The surface that this antibody Fv covers is largely helical, mixing charged side chains with hydrophobic patches and bordered by loops. It belongs to an Actinomycetes protein of the polyketide cyclase / dehydrase and lipid transport family.

Target sequence: MRFRDCAVPEGTGLATFRDGSPYLNSSAVEVDLPAGVAVTAPDLARAALARPNLVPERLQPVADALTRVQGVLFKPFGLEPNTSHRKRAMPELATGNRFGPWQVYSVEDGEVVMGDTDPLWDYRVSFLVTGSIARLGVVLRARNKPGEIYYRMMRRMQQRMLRDALERGLQTVAAEAPEAPIADEAR

Starting Fv: VH: QVQLVQSGAEVKKPGSSVKVSCKASGYKMHKVDVNWVRQAPGQGLEWMGRIFQLIDSRDYNGKFKGRVTITADKSTSTAYMELSSLRSEDTAVYYCARLNPDQFAIDYWGQGTLVTVSS VL: DIVMTQTPLSLPVTPGEPASISCRSSKSLLGPLGYTDFYWYLQKPGQSPQLLIYQYFNRFSGVPDRFSGSGSGTDFTLKISRVEAEDVGVYYCAQALFGLYTFGGGTKVEIK

This is the structural model for those sequences.
Amino acid sequence: MRFRDCAVPEGTGLATFRDGSPYLNSSAVEVDLPAGVAVTAPDLARAALARPNLVPERLQPVADALTRVQGVLFKPFGLEPNTSHRKRAMPELATGNRFGPWQVYSVEDGEVVMGDTDPLWDYRVSFLVTGSIARLGVVLRARNKPGEIYYRMMRRMQQRMLRDALERGLQTVAAEAPEAPIADEAR
Amino acid sequence: QVQLVQSGAEVKKPGSSVKVSCKASGYKMHKVDVNWVRQAPGQGLEWMGRIFQLIDSRDYNGKFKGRVTITADKSTSTAYMELSSLRSEDTAVYYCARLNPDQFAIDYWGQGTLVTVSS
Amino acid sequence: DIVMTQTPLSLPVTPGEPASISCRSSKSLLGPLGYTDFYWYLQKPGQSPQLLIYQYFNRFSGVPDRFSGSGSGTDFTLKISRVEAEDVGVYYCAQALFGLYTFGGGTKVEIK
């Protein structure tokens, strides 16, 4: 399939974060959607992040405590607190909420900006849908030398991680062109 | 109800090709992965490849590079796996299976198609 | 390439007793957005495989609670707290990092 590496588009919320200070990395991936497929950035973000918990049960008490403080020690390894022991309402994807591993910074039909600030990094992740193009981008700043070194070790995988995340989101969110009605946002 | 129904058993000569079909019902096949997995007699499971038809995304197991072609037809909700240049070690049961996007896991499998390659 | 190594290859069991199956990946399975794409499947005699555990410890719908998954980045375990006669078959671990599947070699569970 034709995923393409691309720059963070100008005029986006992610670009505003990119331009606010020097950064270690700014990159995105994009893919063309079939004609008439109606996908919004919020729906794509929900689909990509609405997943089962990722923290081993034996570590859950530790992860819960760290999540209340910062959640930082597990996030660089892609782990999140196991929520199956705690029946929680699914949080709304809305500015100010935490959704999946990340804080939500903005929600618009064409762009959702998420991310976090932790001891090693300050970063934002954006789901962007413009016309028939879906994108997923990241802008990351290292806050210290250990953060810079660790990110440089991991960055070779980043574009593959972005492509996989975007593709996973699309698998649960799609509308077919011939049957697609007028989208609700057209009101 | 999700169902995956595969084409019938085939007997093939070495050097020929086989095309196995997998018809899906009870869900929209083009919106999630269709995976192909084979199992030689008395052996374990071996992943062959996948297709995500919505964006025409495909991946193949490098072991089969150049011999496997996976396609799908949205209008008939049917996926196909074609294996070319058949060898005796390609004798196996071939399964199609869908990805469940809620768990990101293969949850439903076809009944399997026995392909026998004999000289 | 990721290699999945299962042990044991054969596991004779007595009904009512616990059983444990191990699986080790050659590389960490930590994926994008924090996913760990690790699974357990059961293939009963004459049947297609069926999903037991997804994302390394979540039971699939309809799977009895006597099955549990555990593990970390490279080492994973399936436990059956009380084996029943219907649990016989071949158990496979699997990984799907970046959507690319690799299965373990299988563990045949059979009644003594």

Numbering runs sequentially along each chain, and residues not assigned to the heavy or light chain are the target's. Initially, the heavy-chain loops gather around E167, L170 and Q171, while the light-chain loops cover M157 to R168 and A48 to P56. All structures are computed, and the effect of each replacement is inferred from the predicted interface rather than measured. Each mutant is built on and compared with the baseline, the best design so far.

## Mutant 1

Light-chain P32F replaces a CDR-L1 proline that rests against M161 and D164. Predicted affinity increases, and this mutant becomes the baseline. The phenylalanine finds no steady partner, but the Fv shifts and heavy-chain D56 gains a salt bridge to R2. The benefit may be indirect, with removal of the proline letting the loop settle differently.

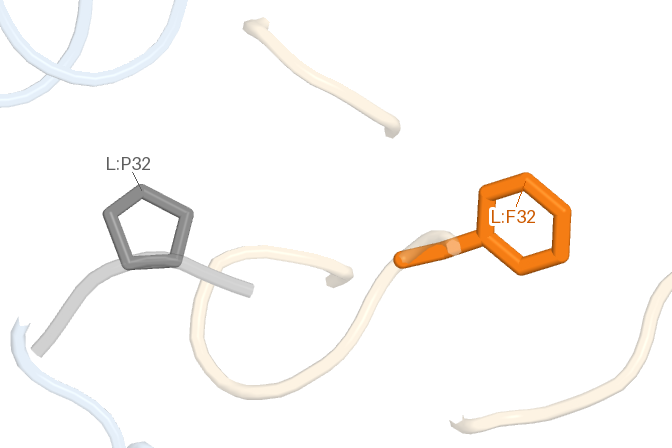
Light-chain P32F, with the old side chain (gray) overlaid on the new (orange) and no target residue (blue in close-ups) near enough to draw. These views use one predicted model apiece and draw its polar contacts as dashes; only those that persist from model to model count as bonds in the text.

## Mutant 2

Light-chain L33F enlarges a CDR-L1 leucine that touches L79. Computed binding goes down. The ring reaches F77, G78, M161 and A165 in a shifted pose, so the cost may lie in the rearrangement needed to accommodate it.

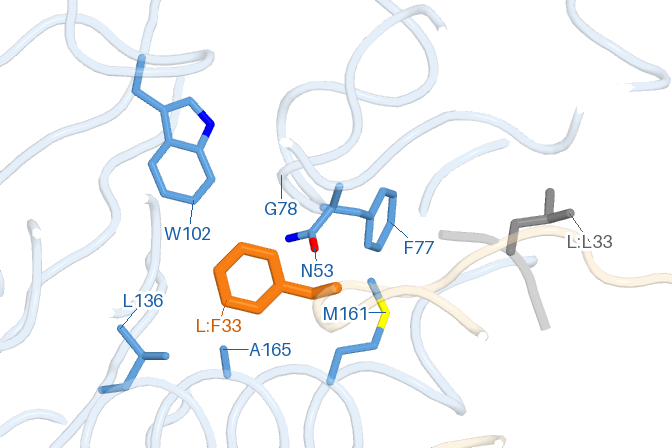
Light-chain L33F near target F77, G78, M161 and A165.

## Mutant 3

Light-chain G31F adds a ring at a CDR-L1 glycine that only grazes M157. Predicted affinity is essentially unchanged, and the baseline stands. The ring meets F74 and neighboring leucines gain hydrophobic contacts, but the loss of salt bridges to R2 and R168 may cancel these gains.

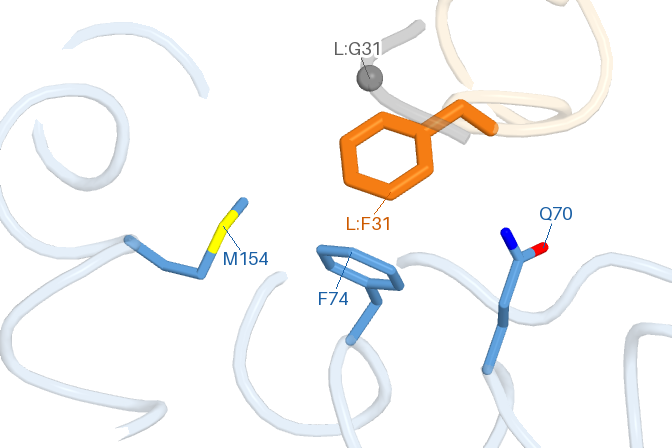
Light-chain G31F with target Q70, F74 and M154.

## Mutant 4

Light-chain G31F and L33F are combined, at positions that brush M157 and contact L79, respectively. Computed binding stays about level, and neither is kept. Light-chain F31 lies against F74 and M154, and light-chain F33 now meets A63. The penalty of L33F alone is not evident, perhaps because its ring sits elsewhere.

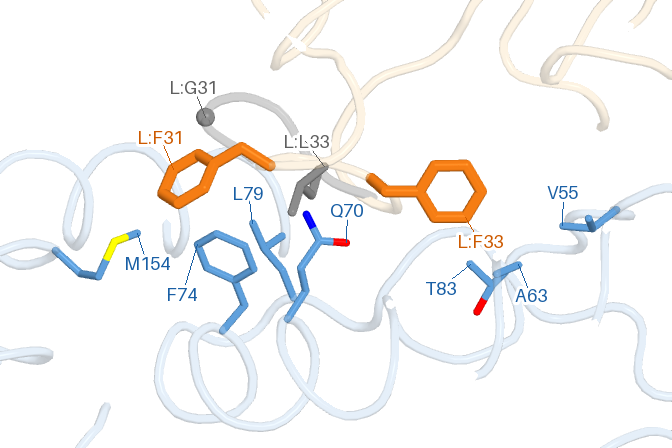
Light-chain G31F and L33F with target A63, F74, L79 and M154.

## Mutant 5

Heavy-chain P101Q alters a CDR-H3 contact with Q171. Light-chain F98Q removes a CDR-L3 ring lying against R160 and D164. Predicted affinity decreases sharply, and no reliable pose emerges. Flexible, polar glutamine may substitute poorly for proline's rigidity or phenylalanine's flat face, although the two effects cannot be separated.

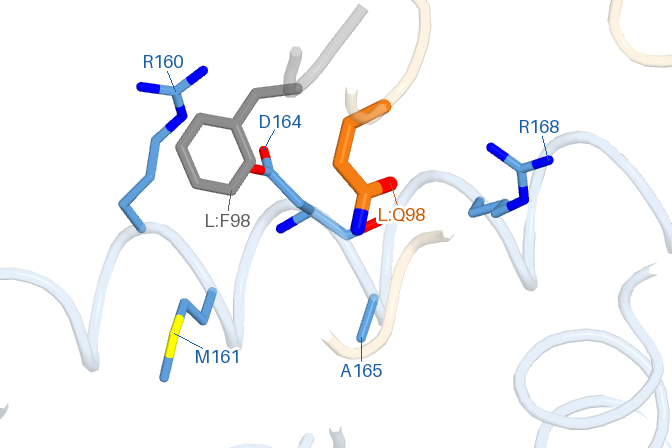
Light-chain F98Q with target R160, M161 and D164.

## Mutant 6

Heavy-chain F104E puts an acid in place of the CDR-H3 ring that leans on R168. Computed binding goes down steeply. The glutamate pairs with R51 and R168, but the pose moves, breaking the salt bridges from light-chain D37 to R168 and heavy-chain D56 to R2. The new ion pairs probably cannot repay these losses, the missing aromatic packing and the cost of desolvating a charge.

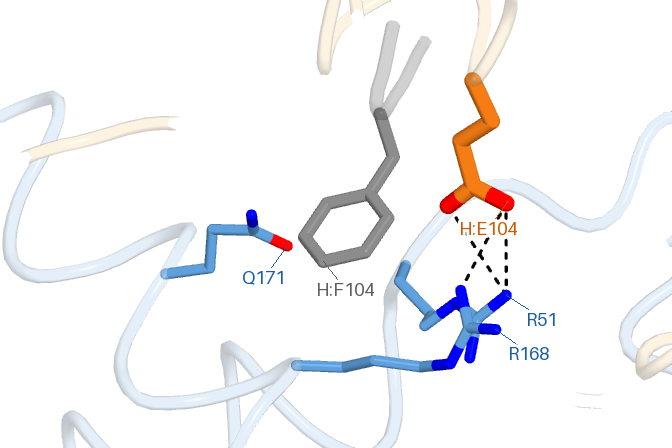
Heavy-chain F104E with target R51, R168 and Q171.

## Mutant 7

Light-chain F57L shrinks a CDR-L2 residue in contact with R86. The result is a decrease in predicted affinity. Leucine holds no steady contact, and salt bridges to R2 and R160 disappear as the Fv moves. The ring's reach may help to steady this edge of the interface.

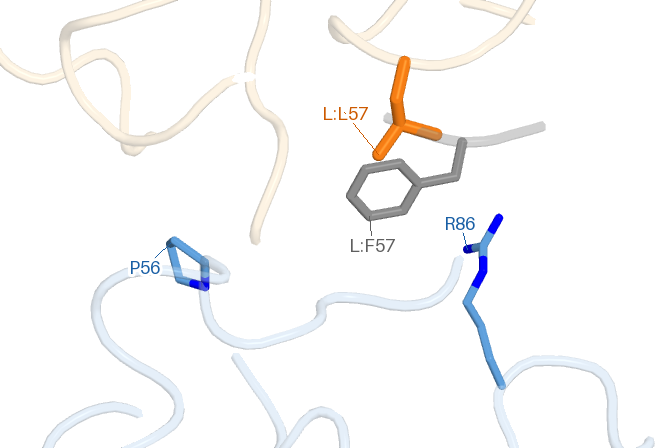
Light-chain F57L with target P56 and R86.

## Mutant 8

Light-chain Q55F changes a CDR-L2 glutamine that has no consistent target partner. Computed binding goes down. In the shifted pose, the ring touches P52 and heavy-chain S57 meets F3, added contacts that do not explain the decline.

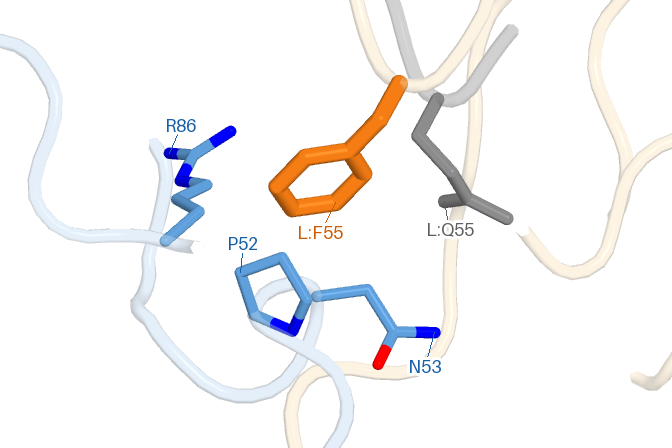
Light-chain Q55F with target P52, N53 and R86.

## Mutant 9

Heavy-chain D56S removes the CDR-H2 acid paired with R2, while light-chain Y35T shortens a CDR-L1 tyrosine that skims N53, D164 and R168. Predicted affinity decreases greatly, and the Fv cannot be placed with confidence. Lost charge, lost aromatic bulk or both may be responsible.

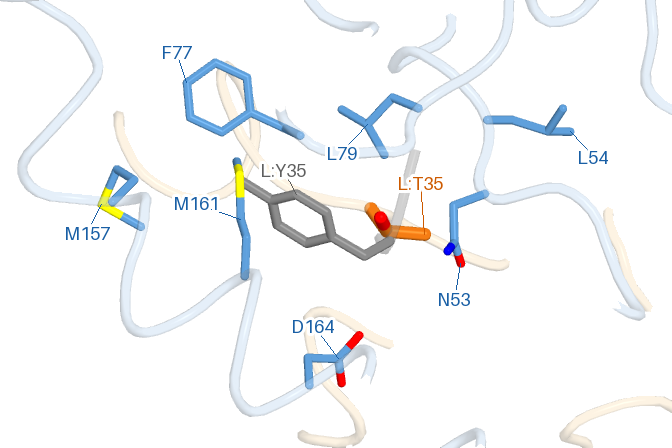
Light-chain Y35T with target N53, F77, M161 and D164.

## Mutant 10

Heavy-chain H30K replaces a CDR-H1 histidine hydrogen-bonded to E179, and light-chain F98D replaces the ring over R160 and D164. Computed binding goes far down, leaving the pose uncertain. An aspartate near D164 could be repelled. Both mutants lacking this ring fare badly, though each carries a second replacement.

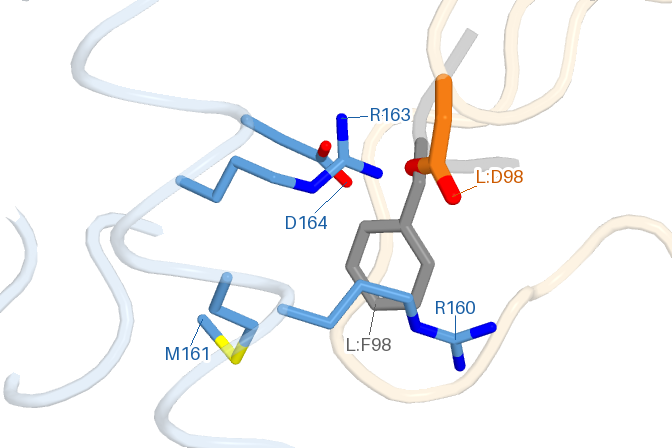
Light-chain F98D with target R160, M161, R163 and D164.

## Mutant 11

Heavy-chain I55L reshapes a CDR-H2 side chain nestled among F3, V31, E167 and L170. Heavy-chain D102E lengthens a CDR-H3 acid with no steady contact. Predicted affinity increases, and both enter the baseline. The leucine keeps F3 and L170 and reaches P34, while the glutamate remains unengaged. Heavy-chain S57 also meets F3, although the R2 salt bridge is lost. A better hydrophobic fit is plausible, but neither replacement is tested alone.

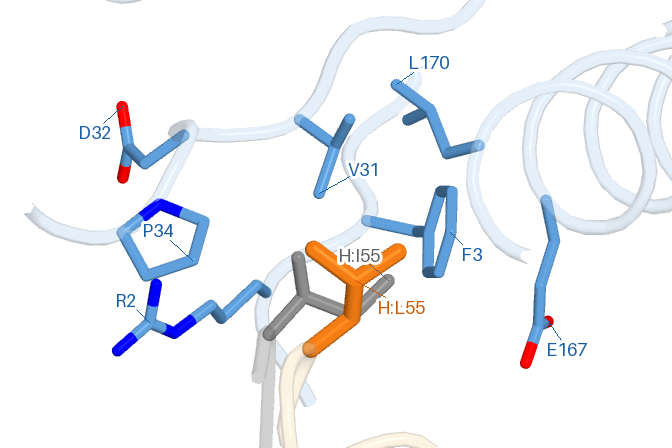
Heavy-chain I55L with target F3, V31, P34 and L170.

## Mutant 12

Heavy-chain L55R introduces a charge at the contact with F3, P34 and L170. Light-chain N58L changes a CDR-L2 residue at the fringe of N53 and L54. A large decrease in predicted affinity follows, with no dependable pose. Arginine probably suits the hydrophobic patch poorly, though the light-chain replacement may contribute.

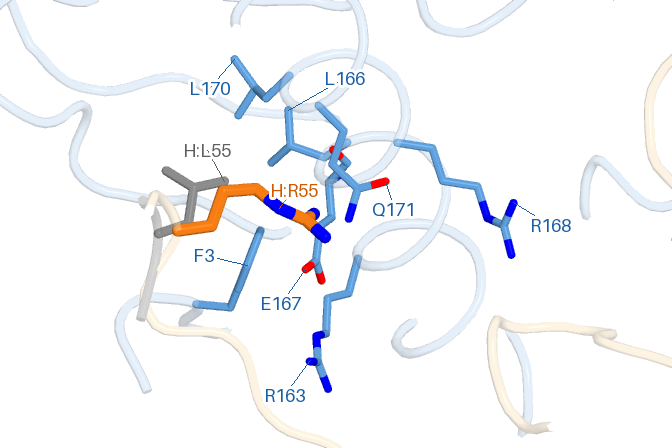
Heavy-chain L55R, overlaid on the earlier pose, with target F3, E167 and L170.

## Mutant 13

Heavy-chain D56Y and F104D alter the residues lying against R2 and R168, respectively. Computed binding goes down markedly. The tyrosine reaches M1, E185 and A186, and the aspartate pairs with R51, while the shifted light chain loses contacts with L49 and G78. The result echoes heavy-chain F104E, suggesting again that an acid is a poor substitute for this ring, although the tyrosine's share is unknown.

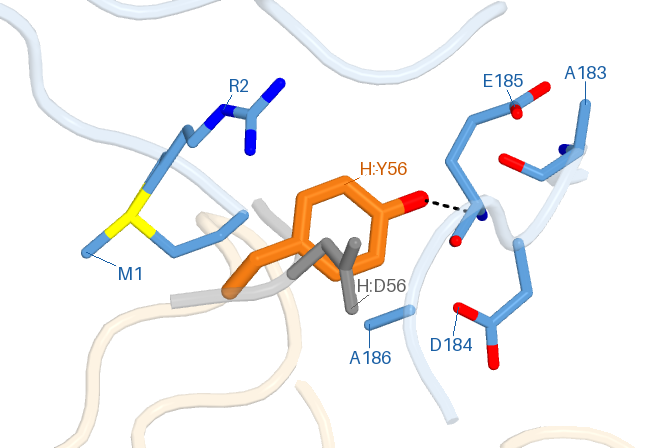
Heavy-chain D56Y with target M1, R2, E185 and A186.

## Mutant 14

Heavy-chain D59E extends a CDR-H2 acid that bridges R160 and R163. Light-chain Y35W enlarges a tyrosine that, in this baseline, touches R51 and R168 and hydrogen-bonds to the A48 backbone. Predicted affinity decreases substantially. The glutamate retains only R160, and the tryptophan meets N53 and R168 without the hydrogen bond. Either larger side chain may upset a close geometric match.

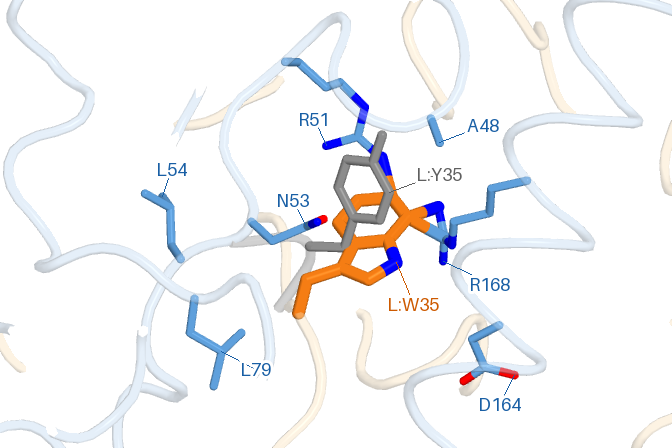
Light-chain Y35W with target A48, R51, N53 and R168.

## Mutant 15

Heavy-chain E102Q neutralizes the unengaged CDR-H3 acid, and light-chain N58E adds a charge at the position that grazes N53 and L54. Computed binding holds roughly steady, so the baseline is retained. The new glutamate forms a salt bridge with K87, possibly offset by light-chain F57 leaving V55 and P56.

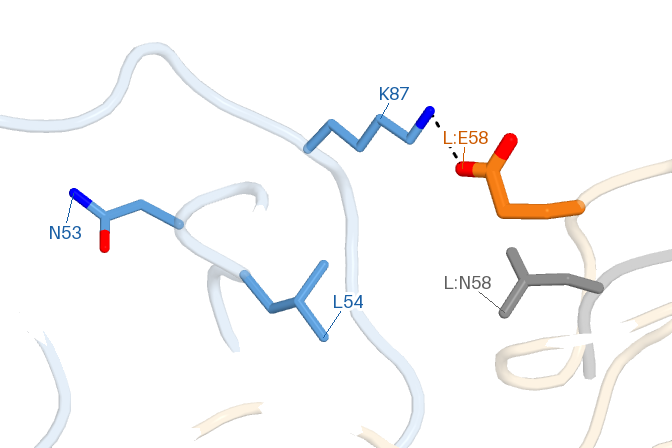
Light-chain N58E with target N53, L54 and K87.

## Mutant 16

Heavy-chain S57Y replaces a CDR-H2 serine that touches F3 and hydrogen-bonds to R163 and E167. Light-chain G34K replaces a CDR-L1 glycine whose backbone bonds to R51. Computed binding goes down by a wide margin, and no trustworthy pose is found. One or both sites may lack room for a large side chain.

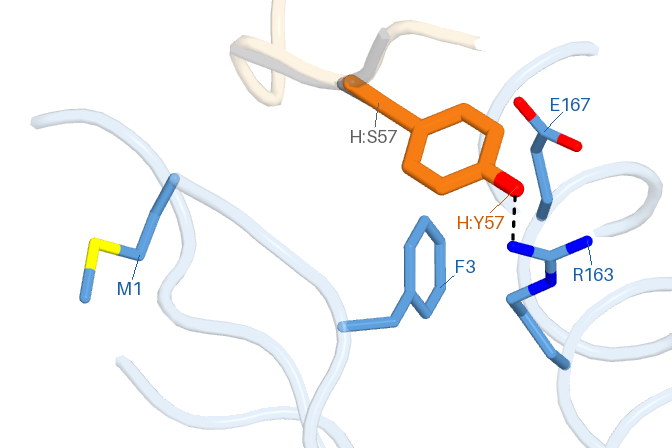
Heavy-chain S57Y with target M1, F3, R163 and E167.

## Mutant 17

Heavy-chain K28P changes a CDR-H1 lysine in glancing contact with E179. Light-chain L33I changes the leucine that now touches L49, G78 and W102 and shares a backbone hydrogen bond with G78. Predicted affinity increases, and both are kept. The proline rests on E179, the isoleucine moves to V55, and heavy-chain D33 gains a salt bridge to R168. Both new residues restrict backbone freedom and may favor the shifted pose, but their separate contributions are unresolved.

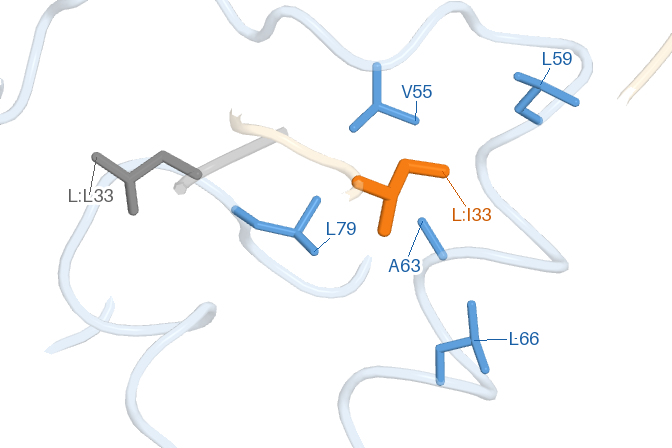
Light-chain L33I with target V55, L59, A63, L66 and L79.

## The resulting design

Mutant 17 is the best design overall, with predicted affinity far above that of the starting Fv. It carries heavy-chain K28P, I55L and D102E, together with light-chain P32F and L33I.

Final Fv: VH: QVQLVQSGAEVKKPGSSVKVSCKASGYPMHKVDVNWVRQAPGQGLEWMGRIFQLLDSRDYNGKFKGRVTITADKSTSTAYMELSSLRSEDTAVYYCARLNPEQFAIDYWGQGTLVTVSS VL: DIVMTQTPLSLPVTPGEPASISCRSSKSLLGFIGYTDFYWYLQKPGQSPQLLIYQYFNRFSGVPDRFSGSGSGTDFTLKISRVEAEDVGVYYCAQALFGLYTFGGGTKVEIK

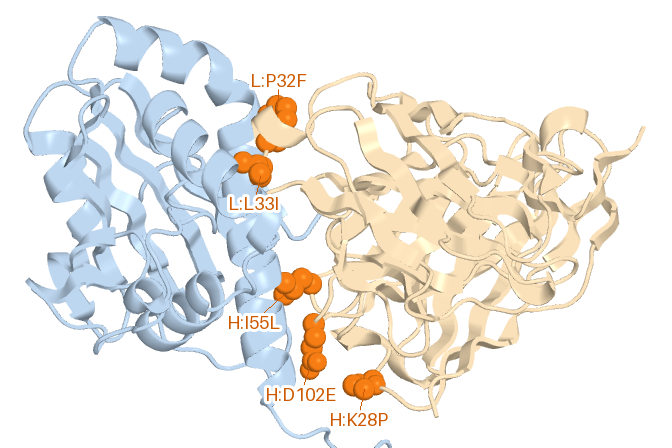
The final complex, with the target in pale blue, the binder in pale orange and side chains that differ from the start as orange spheres.

In the heavy chain, the predictions favor an aliphatic residue at position 55 against the patch formed by F3, V31, P34 and L170, with an aromatic at position 52 over E167 and Q171. Polar partners match the charged helix: heavy-chain D59 pairs with R160 and R163, heavy-chain R50 with E167, and heavy-chain D33 with R168, while the small heavy-chain S57 bonds to R163 and E167. Heavy-chain F104, which ends up against P52, is best left aromatic.

In the light chain, the predictions favor keeping rings at position 98, over M157, R160, M161 and D164, and at position 57, beside P56, R58 and L59. The preferred CDR-L1 presents phenylalanine at 32 to M157, isoleucine at 33 to V55, and tyrosine at 35 to F77 and M161.

The predictions disfavor trading interface rings for acids, even beside arginines. Paired replacements also argue, less directly, against charge at heavy-chain position 55 and extra bulk at heavy-chain positions 57 and 59. A new ring contact or salt bridge often fails to raise computed binding when contacts elsewhere are lost.